Substitutions in an antibody Fv modelled against a Desulfurobacteriaceae thioredoxin

The binder covered a largely hydrophobic surface of thioredoxin from Desulfurobacteriaceae, formed by a strand, the loop after it and the start of the C-terminal helix, with charged residues around the rim. All structures and effects on binding described here came from prediction and are at best plausible estimates, as none was measured. Residues are numbered sequentially along each chain.

Target sequence: MEVKLILFSSKECSRCLALKSKLKELALEFGALFEEVDIDENRELAAERMVFSAPVVVLEVDGRESARWAGIFPLFPIESLLRRISS

Starting design: VH: EVQLQQSGPDLVKPGASVKISCKTSGYTFTDRIMHWVKQSHGKSLEWIGGIDPDDGETSYNQKFKDKATMTVDKSSSTGYMELRSLTSEDSAVYYCTRIEYSDDRYAAFDYWGQGTLVTVSS VL: DIQMTQTTSSLSASLGDRVTITCSASQGIYDNVNWYQQKPDGTVKLLIYYTSRLQSGVPSRFSGSGSGTDYSLTISNLEPEDIATYYCQQVFQPPYTFGGGTKLEIK

In silico complex, binder last:
Amino acid sequence: MEVKLILFSSKECSRCLALKSKLKELALEFGALFEEVDIDENRELAAERMVFSAPVVVLEVDGRESARWAGIFPLFPIESLLRRISS
Amino acid sequence: EVQLQQSGPDLVKPGASVKISCKTSGYTFTDRIMHWVKQSHGKSLEWIGGIDPDDGETSYNQKFKDKATMTVDKSSSTGYMELRSLTSEDSAVYYCTRIEYSDDRYAAFDYWGQGTLVTVSS
Amino acid sequence: DIQMTQTTSSLSASLGDRVTITCSASQGIYDNVNWYQQKPDGTVKLLIYYTSRLQSGVPSRFSGSGSGTDYSLTISNLEPEDIATYYCQQVFQPPYTFGGGTKLEIK
């Protein structure tokens, strides 16, 4: 079972650096993979994933999206899902 | 003591705009996201959106993105929400609240303003 | 959008009763449920967050439980000041949605 956190970021996203740091820590804690995608450099992929602004966090299990968060959101819902998956 | 003090009730005409204020005290204004909630008479609570007072970034419920505009004034520790193109469906009590993030990163609206009644005359 | 349903809209009980208010979500929300009390004068207070954690200053007669899609708030010893409407809320994903409320009256 492969669990992945994907952060869709942009240069204009003031909170993305701190979010990236926290998500990497969270991924490590739960044995998940972490990937960052700059939406300005990956416009086709961002459009395919229906990501139109940063930040967006997607949690995948075996390549399938389980949940996403966009804009302003706390991290604990993401942690709660990771904890359920890993238990 | 944390307080969120809202502006008083408004009676407004259809098609007009209203701007509700939410003055905060008892905490550092930029440390918590401010949120707005609507309650129509006899109905449940609806989340309108949230604004980060530190950088002014907003996140809206899709239902309200063309109705509400949230702003902040850091120098007065005050948040604002403007409602435009008012109709009778906008008559409601509006609350400001703050979301608690802790080191535990829990999401909860831990303190609420007293509510502001907006009445759109028919 | 995640729907939160409180099937009991109104509930009447006697002082000293144990009262349970239920709430269900349209999908799993991983314990990301808060409970709020709204007094008749409109005052709103947080009671319980993350399913079962008691907010500071809230009497210990309030408790929460649940998992998956089904959650509940319990008042173990109903007091006169507990006359209010109680709302559940999911905070798993925006838009953050509330249940329809359960109005509690004392006989």
């Amino acid at each position: 079972m492969e669990v992945k956190l994907i952060l869709f970021s942009s240069k204009e996203c003031s909170r993305c650096l701190a979010l990236k740091s926290k998500l990497k820590e969270l991924a490590l804690e739960f044995g998940a993979l972490f990937e960052e995608v700059d939406i300005d450099e990956n416009r086709e992929l961002a459009a395919e994933r229906m990501v139109f602004s940063a930040p967006v966090v997607v949690l995948e299990v075996d390549g399938r999206e389980s949940a996403r968060w966009a804009g302003i959101f706390p991290l604990f819902p993401i942690e709660s899902l990771l904890r359920r998956i890993s238990s | 003591e944390v307080q969120l003090q809202q502006s008083g009730p408004d009676l407004v005409k259809p098609g007009a705009s209203v701007k509700i204020s939410c003055k905060t005290s008892g905490y550092t204004f930029t440390d918590r996201i401010m949120h707005w909630v609507k309650q129509s008479h006899g109905k449940s609570l609806e989340w309108i959106g949230g604004i980060d007072p530190d950088d002014g970034e907003t996140s809206y419920n899709q239902k309200f993105k063309d109705k509400a505009t949230m702003t902040v004034d850091k120098s007065s520790s005050t948040g604002y929400m403007e409602l435009r193109s008012l109709t009778s469906e906008d008559s409601a009590v509006y609350y400001c609240t703050r979301i608690e993030y802790s080191d535990d990163r829990y999401a909860a609206f831990d303190y609420w303003g007293q509510g502001t009644l907006v009445t759109v005359s028919s | 959008d995640i729907q939160m349903t409180q099937t009991t809209s109104s509930l009447s009980a006697s002082l000293g009763d144990r009262v349970t208010i239920t709430c269900s979500a349209s999908q799993g929300i991983y314990d990301n449920v808060n409970w709020y009390q709204q007094k008749p004068d409109g005052t709103v207070k947080l009671l319980i967050y993350y399913t079962s954690r008691l907010q500071s200053g809230v009497p210990s007669r309030f408790s929460g439980s649940g998992s998956g899609t089904d959650y509940s708030l319990t008042i173990s010893n109903l007091e006169p000041e507990d006359i209010a409407t109680y709302y559940c809320q999911q905070v798993f994903q925006p838009p953050y949605t509330f249940g329809g409320g359960t109005k509690l009256e004392i006989k």

In the starting model, heavy-chain I33 and S59 lay against target I72, while heavy-chain D52 and D55 formed salt bridges with target R15. Heavy-chain Y101 and A107 covered target P74. Target F76 was met by heavy-chain R105 and Y106 and light-chain Y50. Light-chain Y30 and N32 lay along the C-terminal helix, and light-chain F92 sat between that helix and the strand.

In step 1, heavy-chain G50->A + light-chain F92->W was predicted to bind more weakly than the starting design. In CDR-H2, the added methyl group firmed up a marginal contact with target I72. In CDR-L3, tryptophan kept the contacts of phenylalanine with target A67, W69, P77 and L81, along with the backbone hydrogen bond to W69. Light-chain D31 also gained a salt bridge with target R84. These contacts did not explain the decline, and neither substitution was kept.

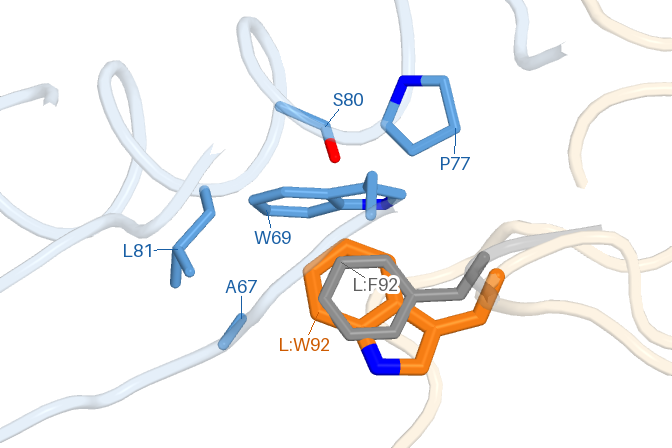
Light-chain F92->W beside target A67, W69, P77, S80 and L81, with the old side chain in gray, the new one in orange and target residues in blue. These views use one predicted model apiece and draw its polar contacts as dashes; some don't hold up in repeat predictions, and the text doesn't count them.

Step 2, heavy-chain Y106->L, scored below the starting design and was dropped. Both side chains at this CDR-H3 position rested against target F76. Leucine may have fitted that ring less well than tyrosine did, but no lost contact accounted for the difference.

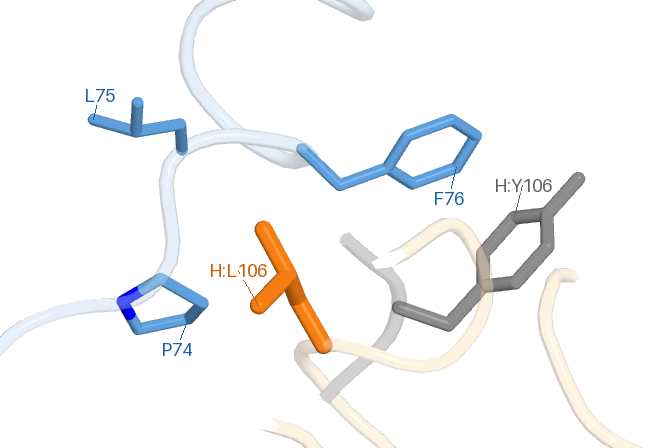
Heavy-chain Y106->L with target P74, L75 and F76.

Heavy-chain Y101->W + light-chain F92->K, in step 3, underperformed the starting design in silico by a wide margin. The variant could not be placed reliably on the target. Heavy-chain Y101 had covered target P74, and light-chain F92 had occupied a nonpolar site where a lysine charge would probably be costly. The bulkier tryptophan could also have contributed, and both were discarded.

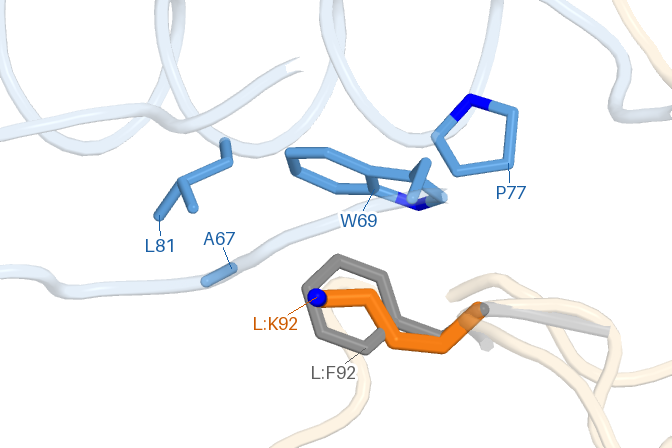
Light-chain F92->K, laid onto the earlier design's pose, with target A67, W69, P77 and L81.

Step 4 introduced heavy-chain E57->M + light-chain D31->E, which was expected to enhance affinity over the starting design. The CDR-H2 glutamate had only grazed target S14, R15 and I72, whereas methionine settled against R15, G71 and I72. A flexible, nonpolar side chain plausibly suited the isoleucine and the aliphatic stem of the arginine. Light-chain position 31, in CDR-L1, made no consistent contact with either residue in place. The contacts pointed toward methionine, although it was not tested alone. This variant became the best design so far.

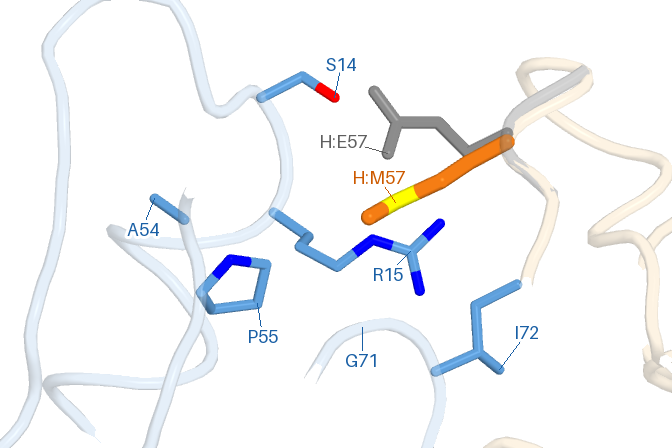
Heavy-chain E57->M among target S14, R15, A54, P55, G71 and I72.

In step 5, light-chain F92->H + Y96->H scored far below the best design so far and was rejected. No dependable binding arrangement emerged. Both positions lay in CDR-L3, where F92 had bridged the target's strand and helix and Y96 had brushed target I72, F73 and P74. Smaller, more polar rings may have been a poor match for these hydrophobic residues, but their separate effects were unresolved.

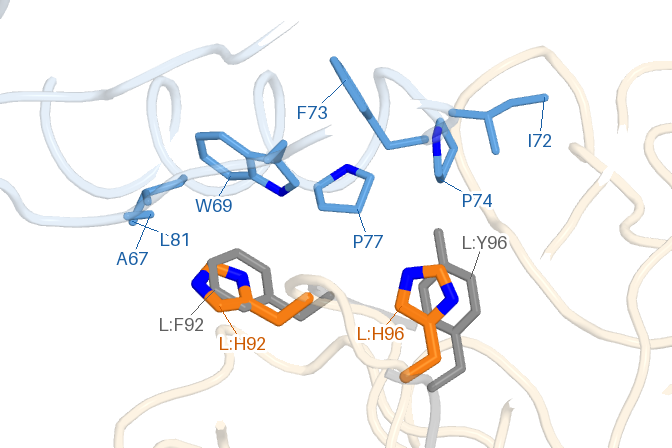
Light-chain F92->H + Y96->H with target A67, W69, I72, F73, P74, P77 and L81.

With heavy-chain I99->L in step 6, the Fv was predicted to bind more tightly than the best design so far. Neither isomer made lasting contact with the target from this position at the base of CDR-H3. Elsewhere, light-chain E31 gained a salt bridge with target R84, while heavy-chain R105 came near the like-charged target R83. The benefit was presumably indirect, perhaps a small adjustment of the loop or of how the Fv sat on the target. Leucine was carried forward.

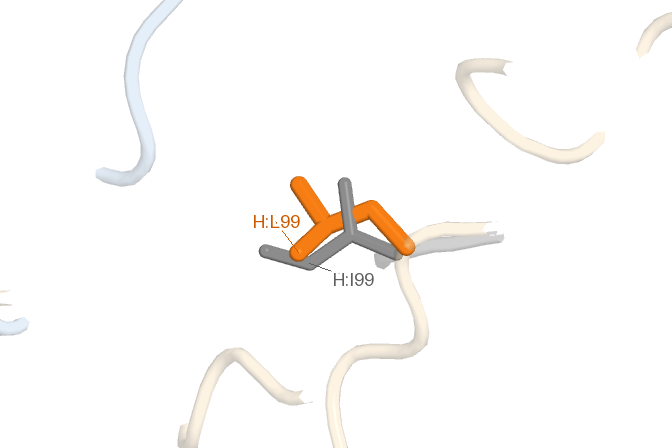
Heavy-chain I99->L, with no target residue close enough to be drawn.

Light-chain Y30->H, in step 7, was expected to reduce affinity sharply relative to the best design so far. The CDR-L1 tyrosine had stretched across target S80, L81 and R84, but histidine reached only L81. The larger ring was apparently needed to cover this face of the helix, and tyrosine was retained.

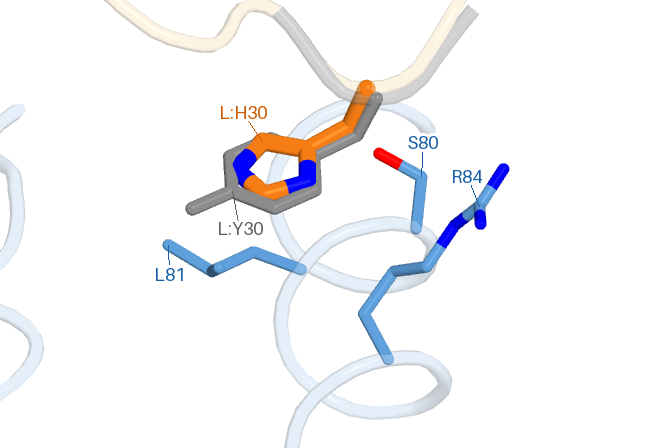
Light-chain Y30->H with target S80, L81 and R84.

Step 8 combined heavy-chain M57->F + S102->Y, and the variant greatly underperformed the best design so far in silico. Phenylalanine touched the same target residues as methionine did in this comparison, R15, P55, G71 and I72, and CDR-H3 position 102 remained without a regular partner. The surrounding interface shifted, however. Heavy-chain A107 lost target P74, light-chain N32 lost target P77, and heavy-chain R105 moved away from target R83. Light-chain P94 gained contact with target F73, and light-chain Y96 formed a hydrogen bond to the backbone of target I72. The gains apparently did not offset the looser hold on the prolines, and the pair was discarded.

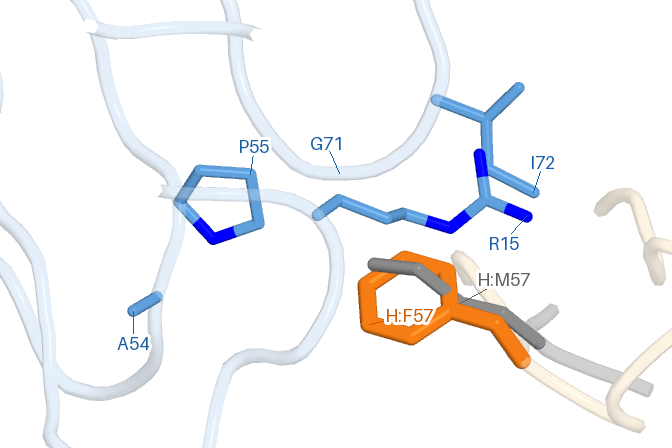
Heavy-chain M57->F with target R15, A54, P55, G71 and I72.

In step 9, light-chain F92->V alone was predicted to bind much more weakly than the best design so far. The complex no longer had a well-defined arrangement. Valine is hydrophobic but short and branched, and it probably could not span the space between target A67, W69, P77 and L81. This isolated substitution indicated that nonpolar character was not enough at this site, and phenylalanine stayed.

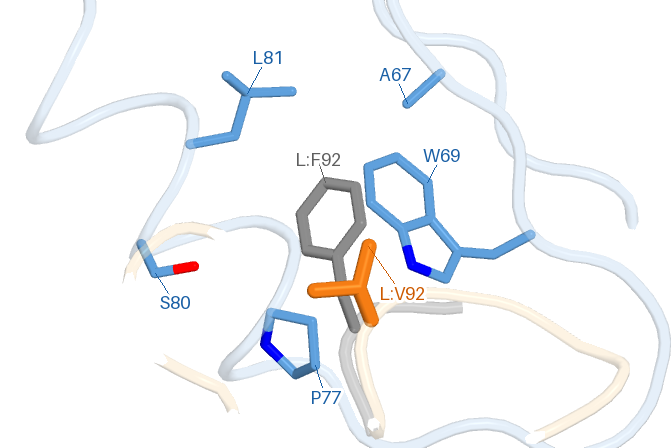
Light-chain F92->V, laid onto the earlier design's pose, with target A67, W69, P77, S80 and L81.

Step 10, light-chain Y50->R + F92->H, scored well below the best design so far and was set aside. Again, the Fv could not be positioned with confidence. Arginine put a charge where the CDR-L2 tyrosine had met target F76, and histidine replaced the ring next to target W69. Both histidine variants at position 92 had now fared badly, which cast suspicion on that residue, although each carried a second substitution.

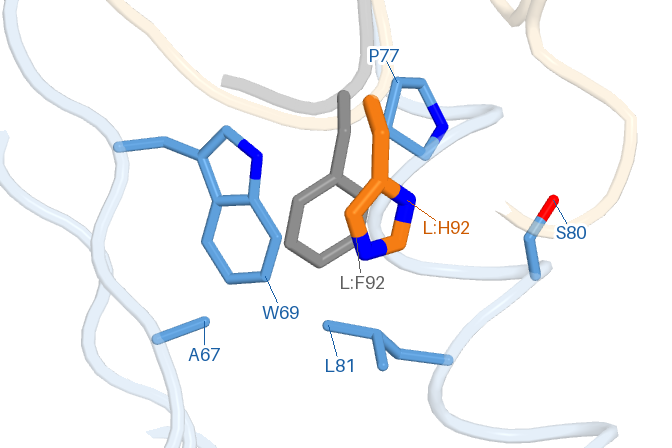
Light-chain F92->H with target A67, W69, P77, S80 and L81.

Heavy-chain R32->Y + Y106->P, in step 11, outperformed the best design so far in silico. Position 32, in CDR-H1, had no stable target contact before or after, and proline preserved the contact of position 106 with target F76. Other CDR-H3 contacts were rearranged. Heavy-chain L99 reached target P74, and heavy-chain D103 lay against target K22 and formed a salt bridge with it. Heavy-chain R105 gave up its contact with target F76 and its salt bridge with target E79, but also left the vicinity of target R83. Since leucine at 106 had not helped, proline may have acted by restricting the loop backbone, though a contribution from Y32 could not be excluded. Both substitutions were carried forward.

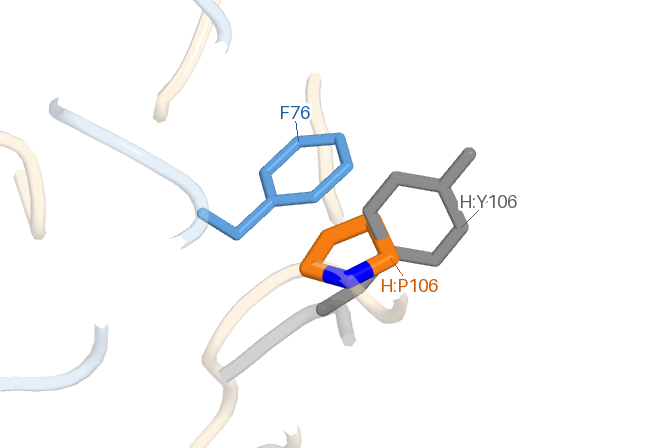
Heavy-chain Y106->P beside target F76.

In step 12, light-chain F92->L was expected to reduce affinity compared with the best design so far. The backbone hydrogen bond to target W69 survived, but the side-chain contacts with A67, W69, P77 and L81 disappeared, and light-chain Y30 lost target S80. Leucine was less damaging than valine had been, yet it seemed unable to replace the broad, flat ring and was not adopted.

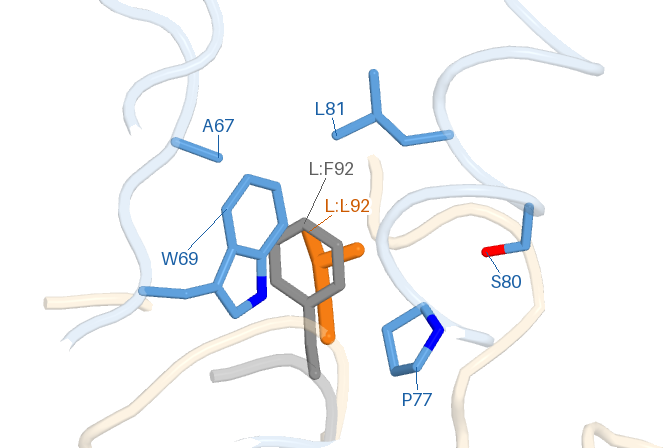
Light-chain F92->L with target A67, W69, P77, S80 and L81.

Step 13, heavy-chain Y101->I, scored about level with the best design so far. Isoleucine rested on target P74 as tyrosine had, suggesting that this contact needed nonpolar surface but neither a ring nor a hydroxyl group. With no advantage predicted, tyrosine remained.

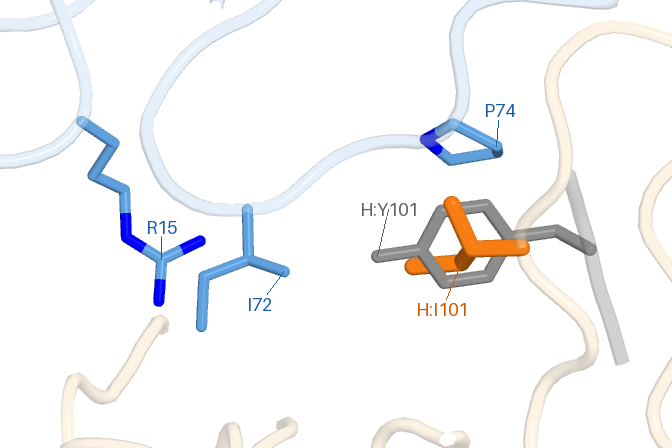
Heavy-chain Y101->I with target R15, I72 and P74.

Heavy-chain P53->L + M57->F, in step 14, was predicted to bind about as tightly as the best design so far and was not kept. Position 53, in CDR-H2, did not engage the target with either residue. Phenylalanine maintained the contacts of methionine with target R15 and I72 and added G71. Its tolerance here hinted that S102->Y had caused the decline in step 8, although the accompanying substitutions and the parent designs differed.

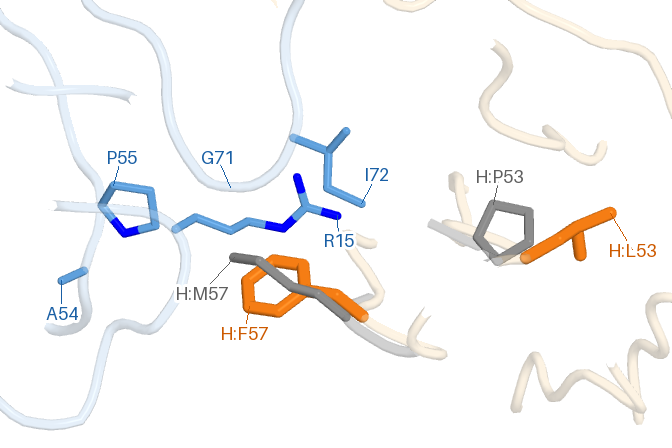
Heavy-chain P53->L + M57->F with target R15, A54, P55, G71 and I72.

In step 15, heavy-chain S59->L underperformed the best design so far in silico. Leucine touched target I72 from CDR-H2 just as serine had, but light-chain E31 lost its salt bridge with target R84 and light-chain Q93 lost contact with target W69. The extra bulk may have nudged the Fv enough to loosen the light chain, so serine was retained.

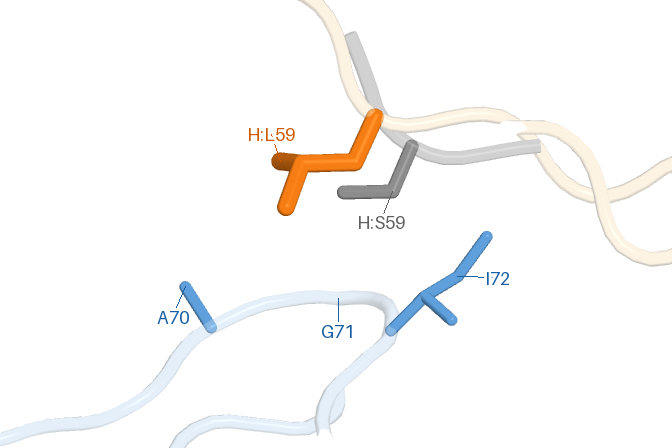
Heavy-chain S59->L with target A70, G71 and I72.

Step 16, heavy-chain S59->I + light-chain F92->T, scored far below the best design so far and was rejected. Isoleucine only skimmed target A70 and I72. Threonine kept the backbone hydrogen bond to target W69, but its side chain reached only L81. Light-chain Q93 gained target A67, while light-chain Y30 lost target S80. Both substitutions thinned the local contacts, and either could have contributed.

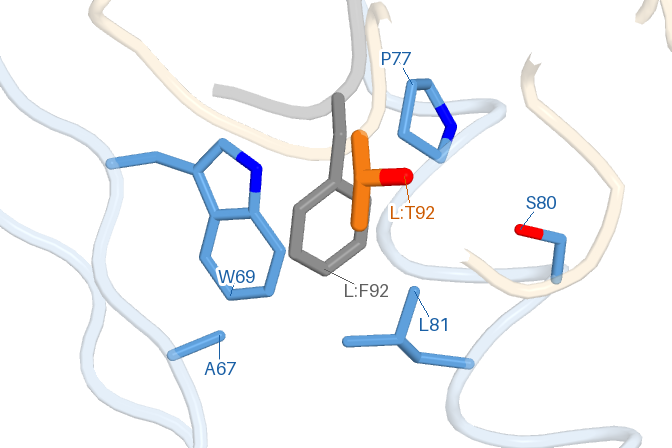
Light-chain F92->T with target A67, W69, P77, S80 and L81.

The best design overall was that of step 11, carrying heavy-chain R32->Y + E57->M + I99->L + Y106->P and light-chain D31->E. It was predicted to bind much more tightly than the starting design, and its interface was modelled with confidence.

Final design: VH: EVQLQQSGPDLVKPGASVKISCKTSGYTFTDYIMHWVKQSHGKSLEWIGGIDPDDGMTSYNQKFKDKATMTVDKSSSTGYMELRSLTSEDSAVYYCTRLEYSDDRPAAFDYWGQGTLVTVSS VL: DIQMTQTTSSLSASLGDRVTITCSASQGIYENVNWYQQKPDGTVKLLIYYTSRLQSGVPSRFSGSGSGTDYSLTISNLEPEDIATYYCQQVFQPPYTFGGGTKLEIK

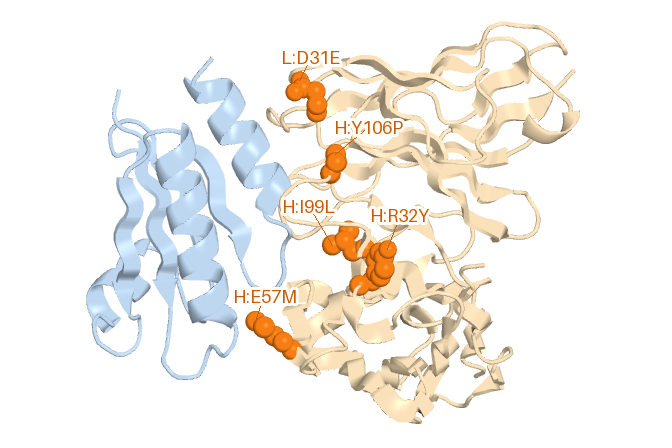
The whole final complex, with the target in pale blue, the binder in pale orange and side chains that differ from the start as orange spheres.

Taken together, the predictions favored aromatic light-chain residues against the target's strand and C-terminal helix. Phenylalanine at position 92 fitted among target A67, W69, P77 and L81, and every variant replacing it scored lower. Tyrosine at 30 covered target S80, L81 and R84, with light-chain N32 hydrogen bonding to S80 and light-chain Y50 meeting F76.

On the heavy chain, the predictions favored nonpolar cover for the target's loop. Target I72 was held by I33, a small serine at 59 and methionine at 57, where phenylalanine was tolerated in one pairing. Target P74 was covered by L99, A107 and either tyrosine or isoleucine at 101. Proline at 106, introduced together with Y32, lay against target F76. Acidic side chains matched the basic rim, with heavy-chain D52 and D103 and light-chain E31 pairing with target R15, K22 and R84, respectively. The predictions argued against smaller or polar residues at light-chain 92, histidine at light-chain 30, leucine at heavy-chain 106 and added bulk at heavy-chain 59.